The target is NAD kinase from Bombilactobacillus.

Target sequence: MKVWIQNNSKALSQQVAQQLQVKLRQAGITIQANHPDLVITIGGDGTFLSAFHRFNNQLNHLQFIGIHTGHLGFYTDWQDNELDQLVTHIVADDKKVIEYPLLDVQVTYTSQQVAHFWALNEATLRQVSQTMRADVLINDQKFERFRGDGVVVSTPTGSTAYSKSLGGALIDPTLEVMQFNEMAPINNRVYRTVNSSLILTHNQILTVIPDPGSDYIITIDNLAYDHCAIQKIQYKMADQKIKIASYRPKNFWLRVRNAFLVDDQR

Starting binder sequence: RFYELEYDATRDPSGRITVDLTLERHGGDDDDDDDDDDDRRFLRLFVEQLIADFAGSDPELAEEYREVMRRRGLS

The predicted pose of the binder on its target:
């Protein structure tokens, strides 16, 4: 088994990474960045997202574990004081592999170049200098003419993130669906959007065709792409999934309860 | 060219939450085409999303991100 440790730049995370390295080496585990079997992150969900994006060309044989340093994230199940227990599980290899759906985002630029992205939480589209105007299609059929701040398409695990603040539903990750949300849509006698969240199945393709311009911003999780001259963006559920090595599997709804309702300790 | 936000939160021994943000620029060859305005715009974009993410689930953390907005003049 080959393990890579990816930590953020904080002193505590570096100390935890050094301790983990020692414990893994003492257990006979190889540590290497090239073609790992397991990536262990030390930091928050931001660090986990960065590791996902760094290694997303190897997902077929790669599994992830997140360690947090005092603030629980959605993807970070382990605390920095649990390293011995974690190493014991890694050596025993007594995991359950949990898979989460990914969002496939295909961007066609006005140059006709095509880019592919996978999002673990969500993808957004915005315009910098003005209200965004776009046609929204479902399976190549025009659905609405959008006018507003932008649009968001999220995964089931991403339903607990930005999508929730826009009125989106929380979605069990066993469902292979994506959720479309509008950011500040304009609705009046002339302009009409659905003004509601849409849940689309894995067989469906959402297409957004923004009006001509070169100042669009795309975000994919914690990544942002500036000055985009976009012809169209297509969203669908990806065939690939992220794999989590789970030694203490937790129910999704327990994670949601702990994140949003935990203060009921009396 | 693209930007990456590294973000994390830590609880210190006194129980206080602190946040850490690093905006990294990747690709491109440039030195300083609108760099300060672009960096500030993307940091604001990401921090506003983080505030929205945590406002319902962790108001203390959301307030720490609001303080980042104020301290860095992103409002």
């Amino acid at each position: 088994m080959k393990v890579w440790i990816q930590n953020n730049s904080k002193a505590l995370s570096q100390q935890v990474a050094q301790q983990l390295q020692v414990k893994l080496r003492q257990a006979g585990i190889t540590i290497q960045a090239n073609h790992p079997d397991l990536v262990i992150t030390i930091g928050g969900d931001g660090t986990f997202l960065s590791a996902f994006h760094r290694f997303n060309n190897q997902l077929n044989h790669l599994q992830f574990i997140g360690i947090h340093t005092g603030h629980l994230g959605f993807y970070t199940d382990w605390q920095d004081n649990e390293l011995d227990q974690l190493v014991t599980h890694i050596v025993a290899d007594d995991k359950k592999v949990i898979e989460y759906p990914l969002l496939d985002v295909q961007v066609t630029y006005t140059s006709q170049q095509v880019a592919h992205f996978w999002a673990l939480n969500e993808a957004t589209l915005r315009q910098v200098s003005q209200t965004m105007r776009a046609d929204v299609l479902i399976n190549d059929q025009k659905f609405e003419r959008f006018r507003g701040d932008g649009v968001v398409v999220s995964t089931p695990t991403g339903s607990t993130a930005y999508s929730k603040s826009l009125g989106g539903a929380l979605i069990d990750p066993t469902l292979e669906v994506m959720q479309f949300n509008e950011m500040a849509p304009i609705n009046n006698r002339v302009y009409r959007t659905v003004n509601s969240s849409l849940i689309l199945t894995h067989n469906q393709i959402l297409t957004v065709i923004p009006d001509p311009g070169s100042d669009y911003i795309i975000t994919i999780d914690n990544l942002a792409y500036d000055h985009c001259a976009i012809q169209k963006i297509q969203y669908k559920m990806a065939d690939q999934k992220i794999k989590i090595a789970s030694y203490r599997p937790k129910n999704f709804w327990l994670r949601v309860r702990n994140a949003f309702l935990v203060d009921d300790q009396r | 060219r693209f930007y990456e936000l590294e973000y994390d939160a830590t609880r210190d021994p006194s129980g206080r939450i602190t946040v850490d943000l690093t905006l990294e620029r990747h690709g491109g060859d440039d030195d300083d085409d609108d760099d300060d305005d672009d960096d500030r715009r993307f940091l604001r974009l990401f921090v506003e999303q983080l505030i929205a993410d945590f406002a319902g689930s962790d108001p203390e953390l959301a307030e720490e991100y609001r303080e980042v907005m104020r301290r860095r003049g992103l409002s």

All structures and binding outcomes here are computed predictions, not measurements.

## Design 1

Does D53->Q weaken or strengthen the binder's grip?

Result: It strengthens the predicted grip and becomes the current lead. Both side chains rest against target A161 from the binder's first helix, so contacts do not explain the gain. A neutral amide may be easier to bury there than a charge.

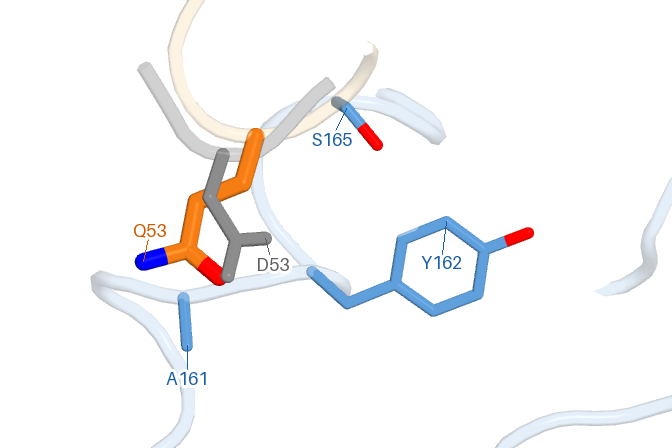
D53->Q near target A161, Y162 and S165, with the old side chain gray, the new orange and target residues blue. The close-ups each come from a single predicted structure, whose polar contacts are dashed; some don't hold up in repeat predictions, and the text doesn't count them.

## Design 2

Does the R1->M + F2->K + E6->D variant hold on more tightly?

Result: Seemingly not; its predicted grip loosens greatly. In the binder's first strand, K2 puts a charge where an aromatic ring lay against target L223 and Y225, plausibly a poor trade. D6 keeps hydrogen bonding to target T47 but loses S50, while M1 adds a backbone bond to target D226. No replacement can be blamed individually.

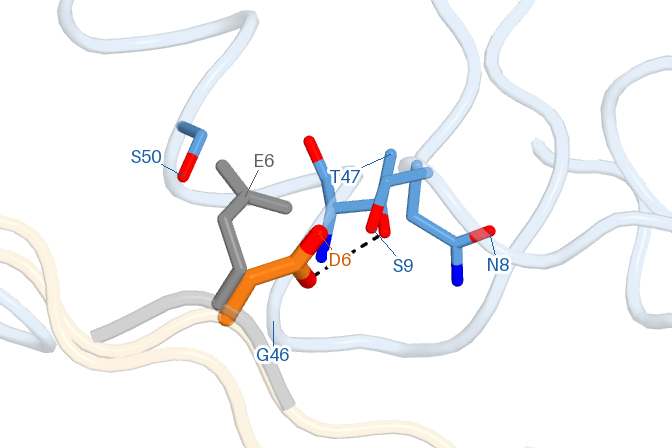
E6->D near target T47 and S50.

## Design 3

What would you expect from E4->P + D8->E + S57->N?

Result: Expect much weaker binding, with a changed pose. Proline, which suits strands poorly, removes binder E4's hydrogen bond to target S50. The longer E8 loses the bonds to target N8, K10 and G44. Binder N57 leaves target F260 and bonds to T160, though that may simply reflect the shifted pose.

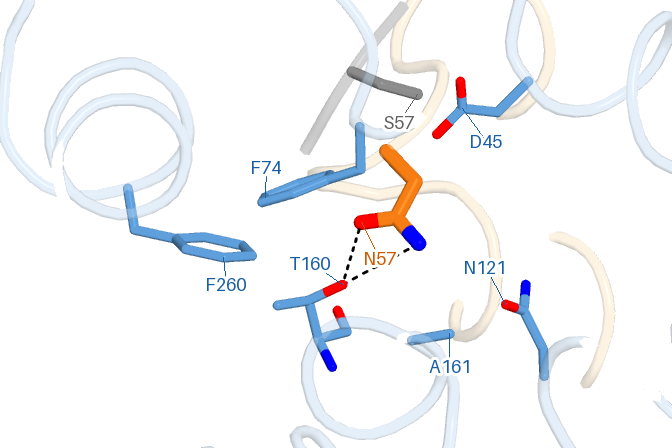
S57->N near target T160, A161 and F260, with the old binder laid onto the new pose.

## Design 4

How does Y7->E + D8->Q + D38->K compare with the current lead in affinity?

Result: It is predicted to fall far short. Binder position 7 loses its ring's contact with target G46 and L49, and neutral Q8 cannot keep the salt bridge to target K10. Binder K38 gains a salt bridge with target D226, apparently too little to offset the disrupted strand.

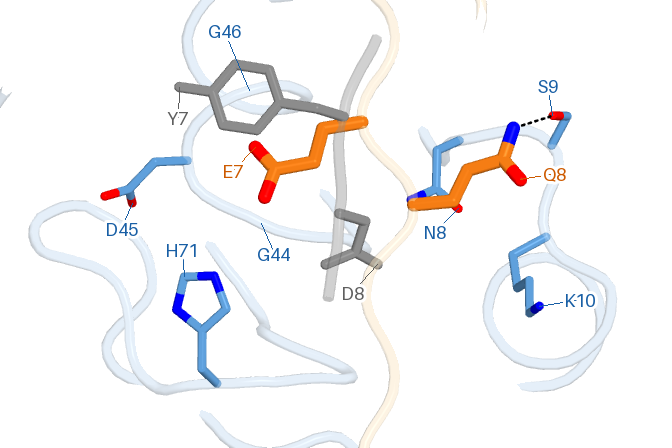
D8->Q and Y7->E near target N8, K10 and G46.

## Design 5

Tighter or looser binding after E6->D + F42->I + V68->A?

Result: Tighter in the prediction, so this becomes the current lead, retaining Q53. D6 gives up target S50 but nestles against T47, bonding to its side chain and backbone. Helical I42 keeps the hydrophobic contact with target I217 and A224 while leaving D226, which now pairs with binder R1. Position 68 has no steady target contact before or after. Credit cannot be divided, but D6, also present in Design 2, is evidently tolerable.

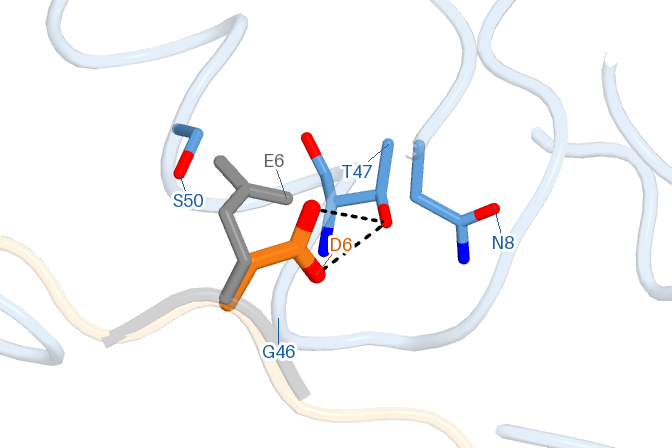
E6->D near target G46, T47 and S50.

## Design 6

Any binding benefit from R1->M + D38->R + Q49->R?

Result: No predicted benefit, no harm; the current lead stands. The salt bridge to target D226 passes from binder position 1 to R38. Binder R49 exchanges a hydrogen bond with target R126 for bonds to E122 and T219. These trades may roughly cancel.

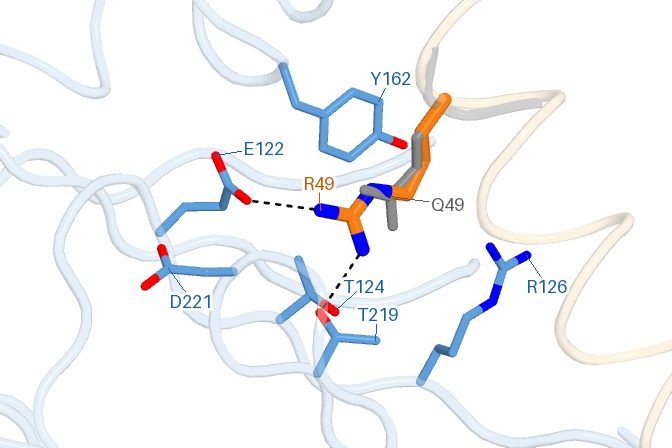
Q49->R near target E122, R126 and T219.

## Design 7

Does R11->K + F46->R + A52->Y weaken or strengthen the grip?

Result: It greatly weakens the predicted grip. Binder F46 lay across target T219, N222, L223 and A224; arginine bonds to T219 and D221 but abandons the rest. Losing that aromatic cover is a plausible cause, though not isolated. Binder K11 settles against target H71, and the bulkier Y52 reaches target S165 as well as Y162.

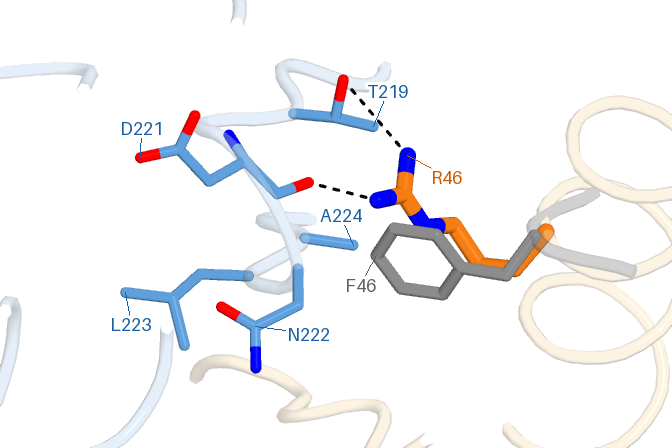
F46->R near target T219, D221, L223 and A224.

## Design 8

Does the Y7->I variant hold on more tightly?

Result: Seemingly not; its modelled grip is far looser. Tyrosine lay against target D45 and G46, whereas isoleucine makes no steady contact, and neighbouring binder D6 loses its bonds to target T47. The flat ring probably reaches a surface that a short, branched chain cannot, steadying the strand. Hydrophobicity alone seems insufficient.

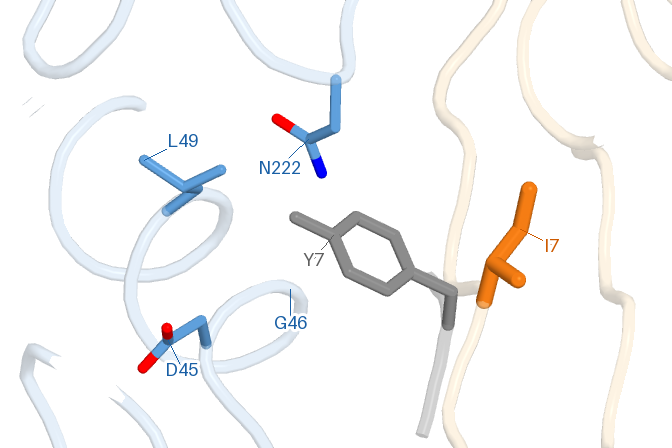
Y7->I near target D45, G46 and L49.

## Design 9

What would you expect from D8->Q + A9->S + A52->F?

Result: Expect much weaker binding. Q8 bonds to target N8 and T69 but loses K10 and G44. Binder S9 gains a backbone bond to target H71, while F52 shifts from target Y162 to S165. Every variant lacking binder D8 has fared badly, suggesting its short, charged side chain matters, though other replacements always accompanied its loss.

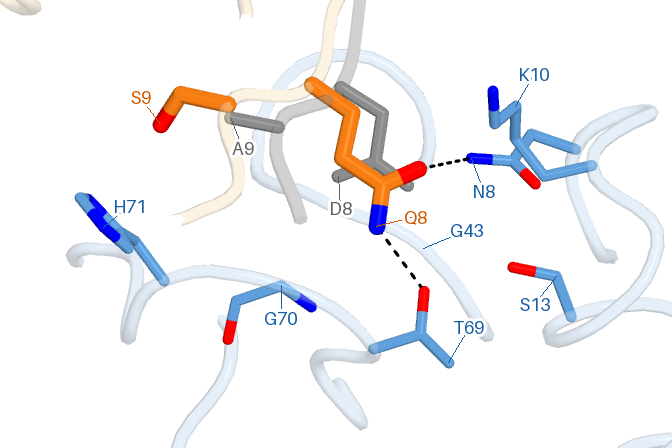
D8->Q and A9->S near target N8, K10, T69 and H71.

## Design 10

How does R1->M alone compare with the current lead?

Result: It matches it closely in predicted affinity and is not kept. The terminal methionine only grazes target Y225 and loses the salt bridge to D226, which binder R41 takes over. This tolerance points, indirectly, to F2->K as the trouble in Design 2.

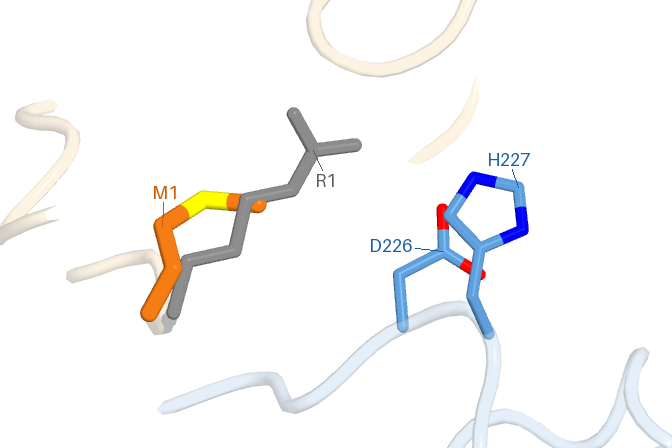
R1->M near target D226 and H227.

## Design 11

Tighter or looser after D38->R?

Result: Neither, really, in the prediction; the current lead stays. On the first helix, arginine turns a like-charge encounter with target D226 into a salt bridge and keeps the bond to H227. Binder R1 loses its own bridge, however, so one pairing may merely replace another.

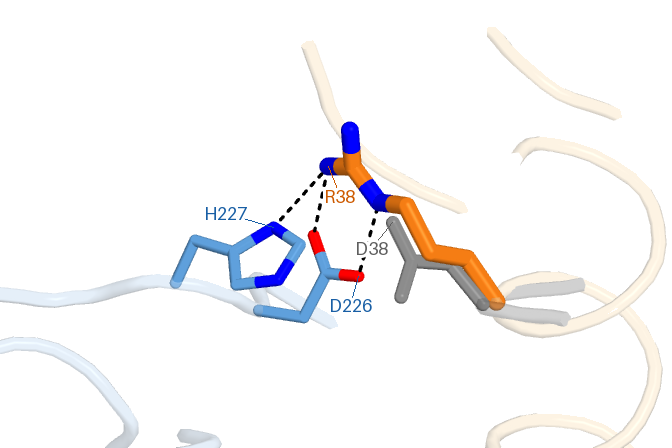
D38->R near target D226 and H227.

## Design 12

Any binding benefit from Q49->R alone?

Result: No predicted benefit or harm, so Q49 stays. Arginine again trades target R126 for a salt bridge to E122 and a hydrogen bond to T219. It still touches target Y162, but binder A52 no longer does. This mixed-charge patch seems to accept either long polar side chain.

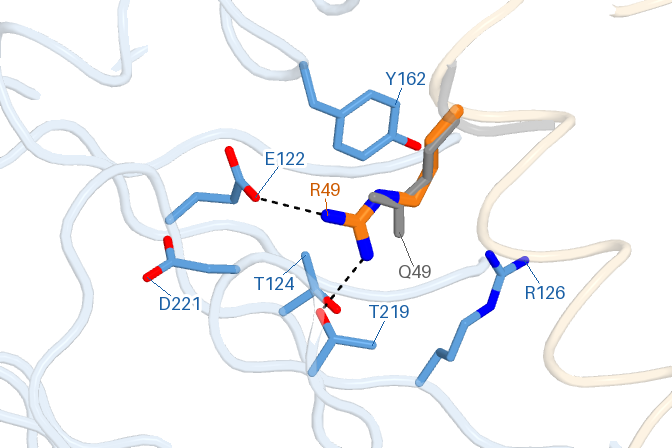
Q49->R near target E122, R126, Y162 and T219.

## Design 13

Does L45->I weaken or strengthen the grip?

Result: Neither; the computed grip is essentially unchanged, and L45 stays. Both isomers reach from the first helix to target R126 and I217, suggesting that their shared hydrophobic bulk matters more than their branching.

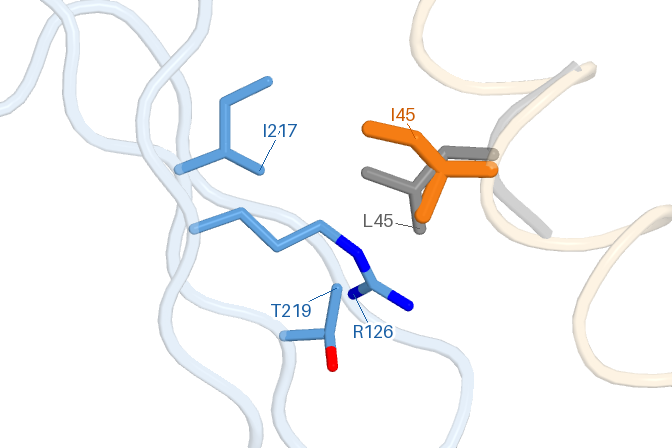
L45->I near target R126 and I217.

## Design 14

Does the R41->M variant hold on more tightly?

Result: Seemingly not; its predicted grip stays similar, and R41 remains. Methionine keeps the contact with target V128 and adds I217. The arginine's charge appears dispensable, perhaps because its hydrocarbon stem already supplies the useful contact.

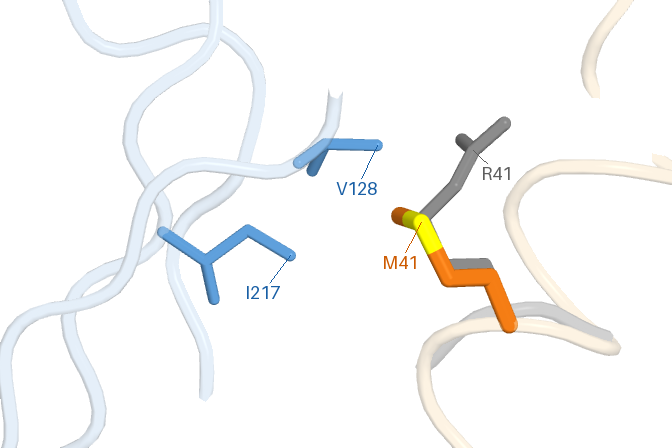
R41->M near target V128 and I217.

## What the target wants

The best design overall is Design 5, carrying D53->Q + E6->D + F42->I + V68->A.

Final sequence: RFYELDYDATRDPSGRITVDLTLERHGGDDDDDDDDDDDRRILRLFVEQLIAQFAGSDPELAEEYREAMRRRGLS

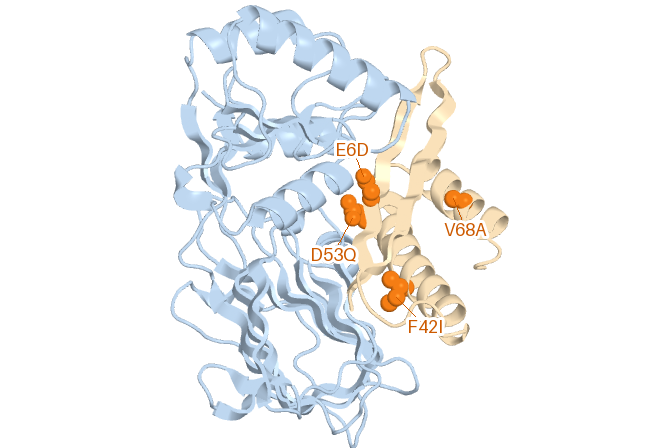
The whole final complex, target pale blue and binder pale orange, with side chains that differ from the start as orange spheres.

The predictions favor a binder strand whose Y3 and L5 pair by backbone bonds with target A224 and N222. Along it, they favor an aromatic ring at position 7 over target D45 and G46, a short acid at 6 for target T47, and probably aspartate at 8 for target N8, K10 and G44. Binder F2 against target L223 and Y225, and E4 bonded to target S50, also look worth keeping.

On the binder's helix, they favor hydrophobic residues at 42, 45 and 46 against target I217, L223 and A224, and glutamine over aspartate at 53 beside target A161. Binder positions 1, 38, 41 and 49 tolerate the alternatives tried, and new salt bridges there bring no predicted gain.

Above all, avoid losing the ring of binder Y7. Charges at binder positions 2 or 46, proline at 4, longer side chains at 8 and aromatics at 52 also look risky, though each was seen only in combination with other replacements.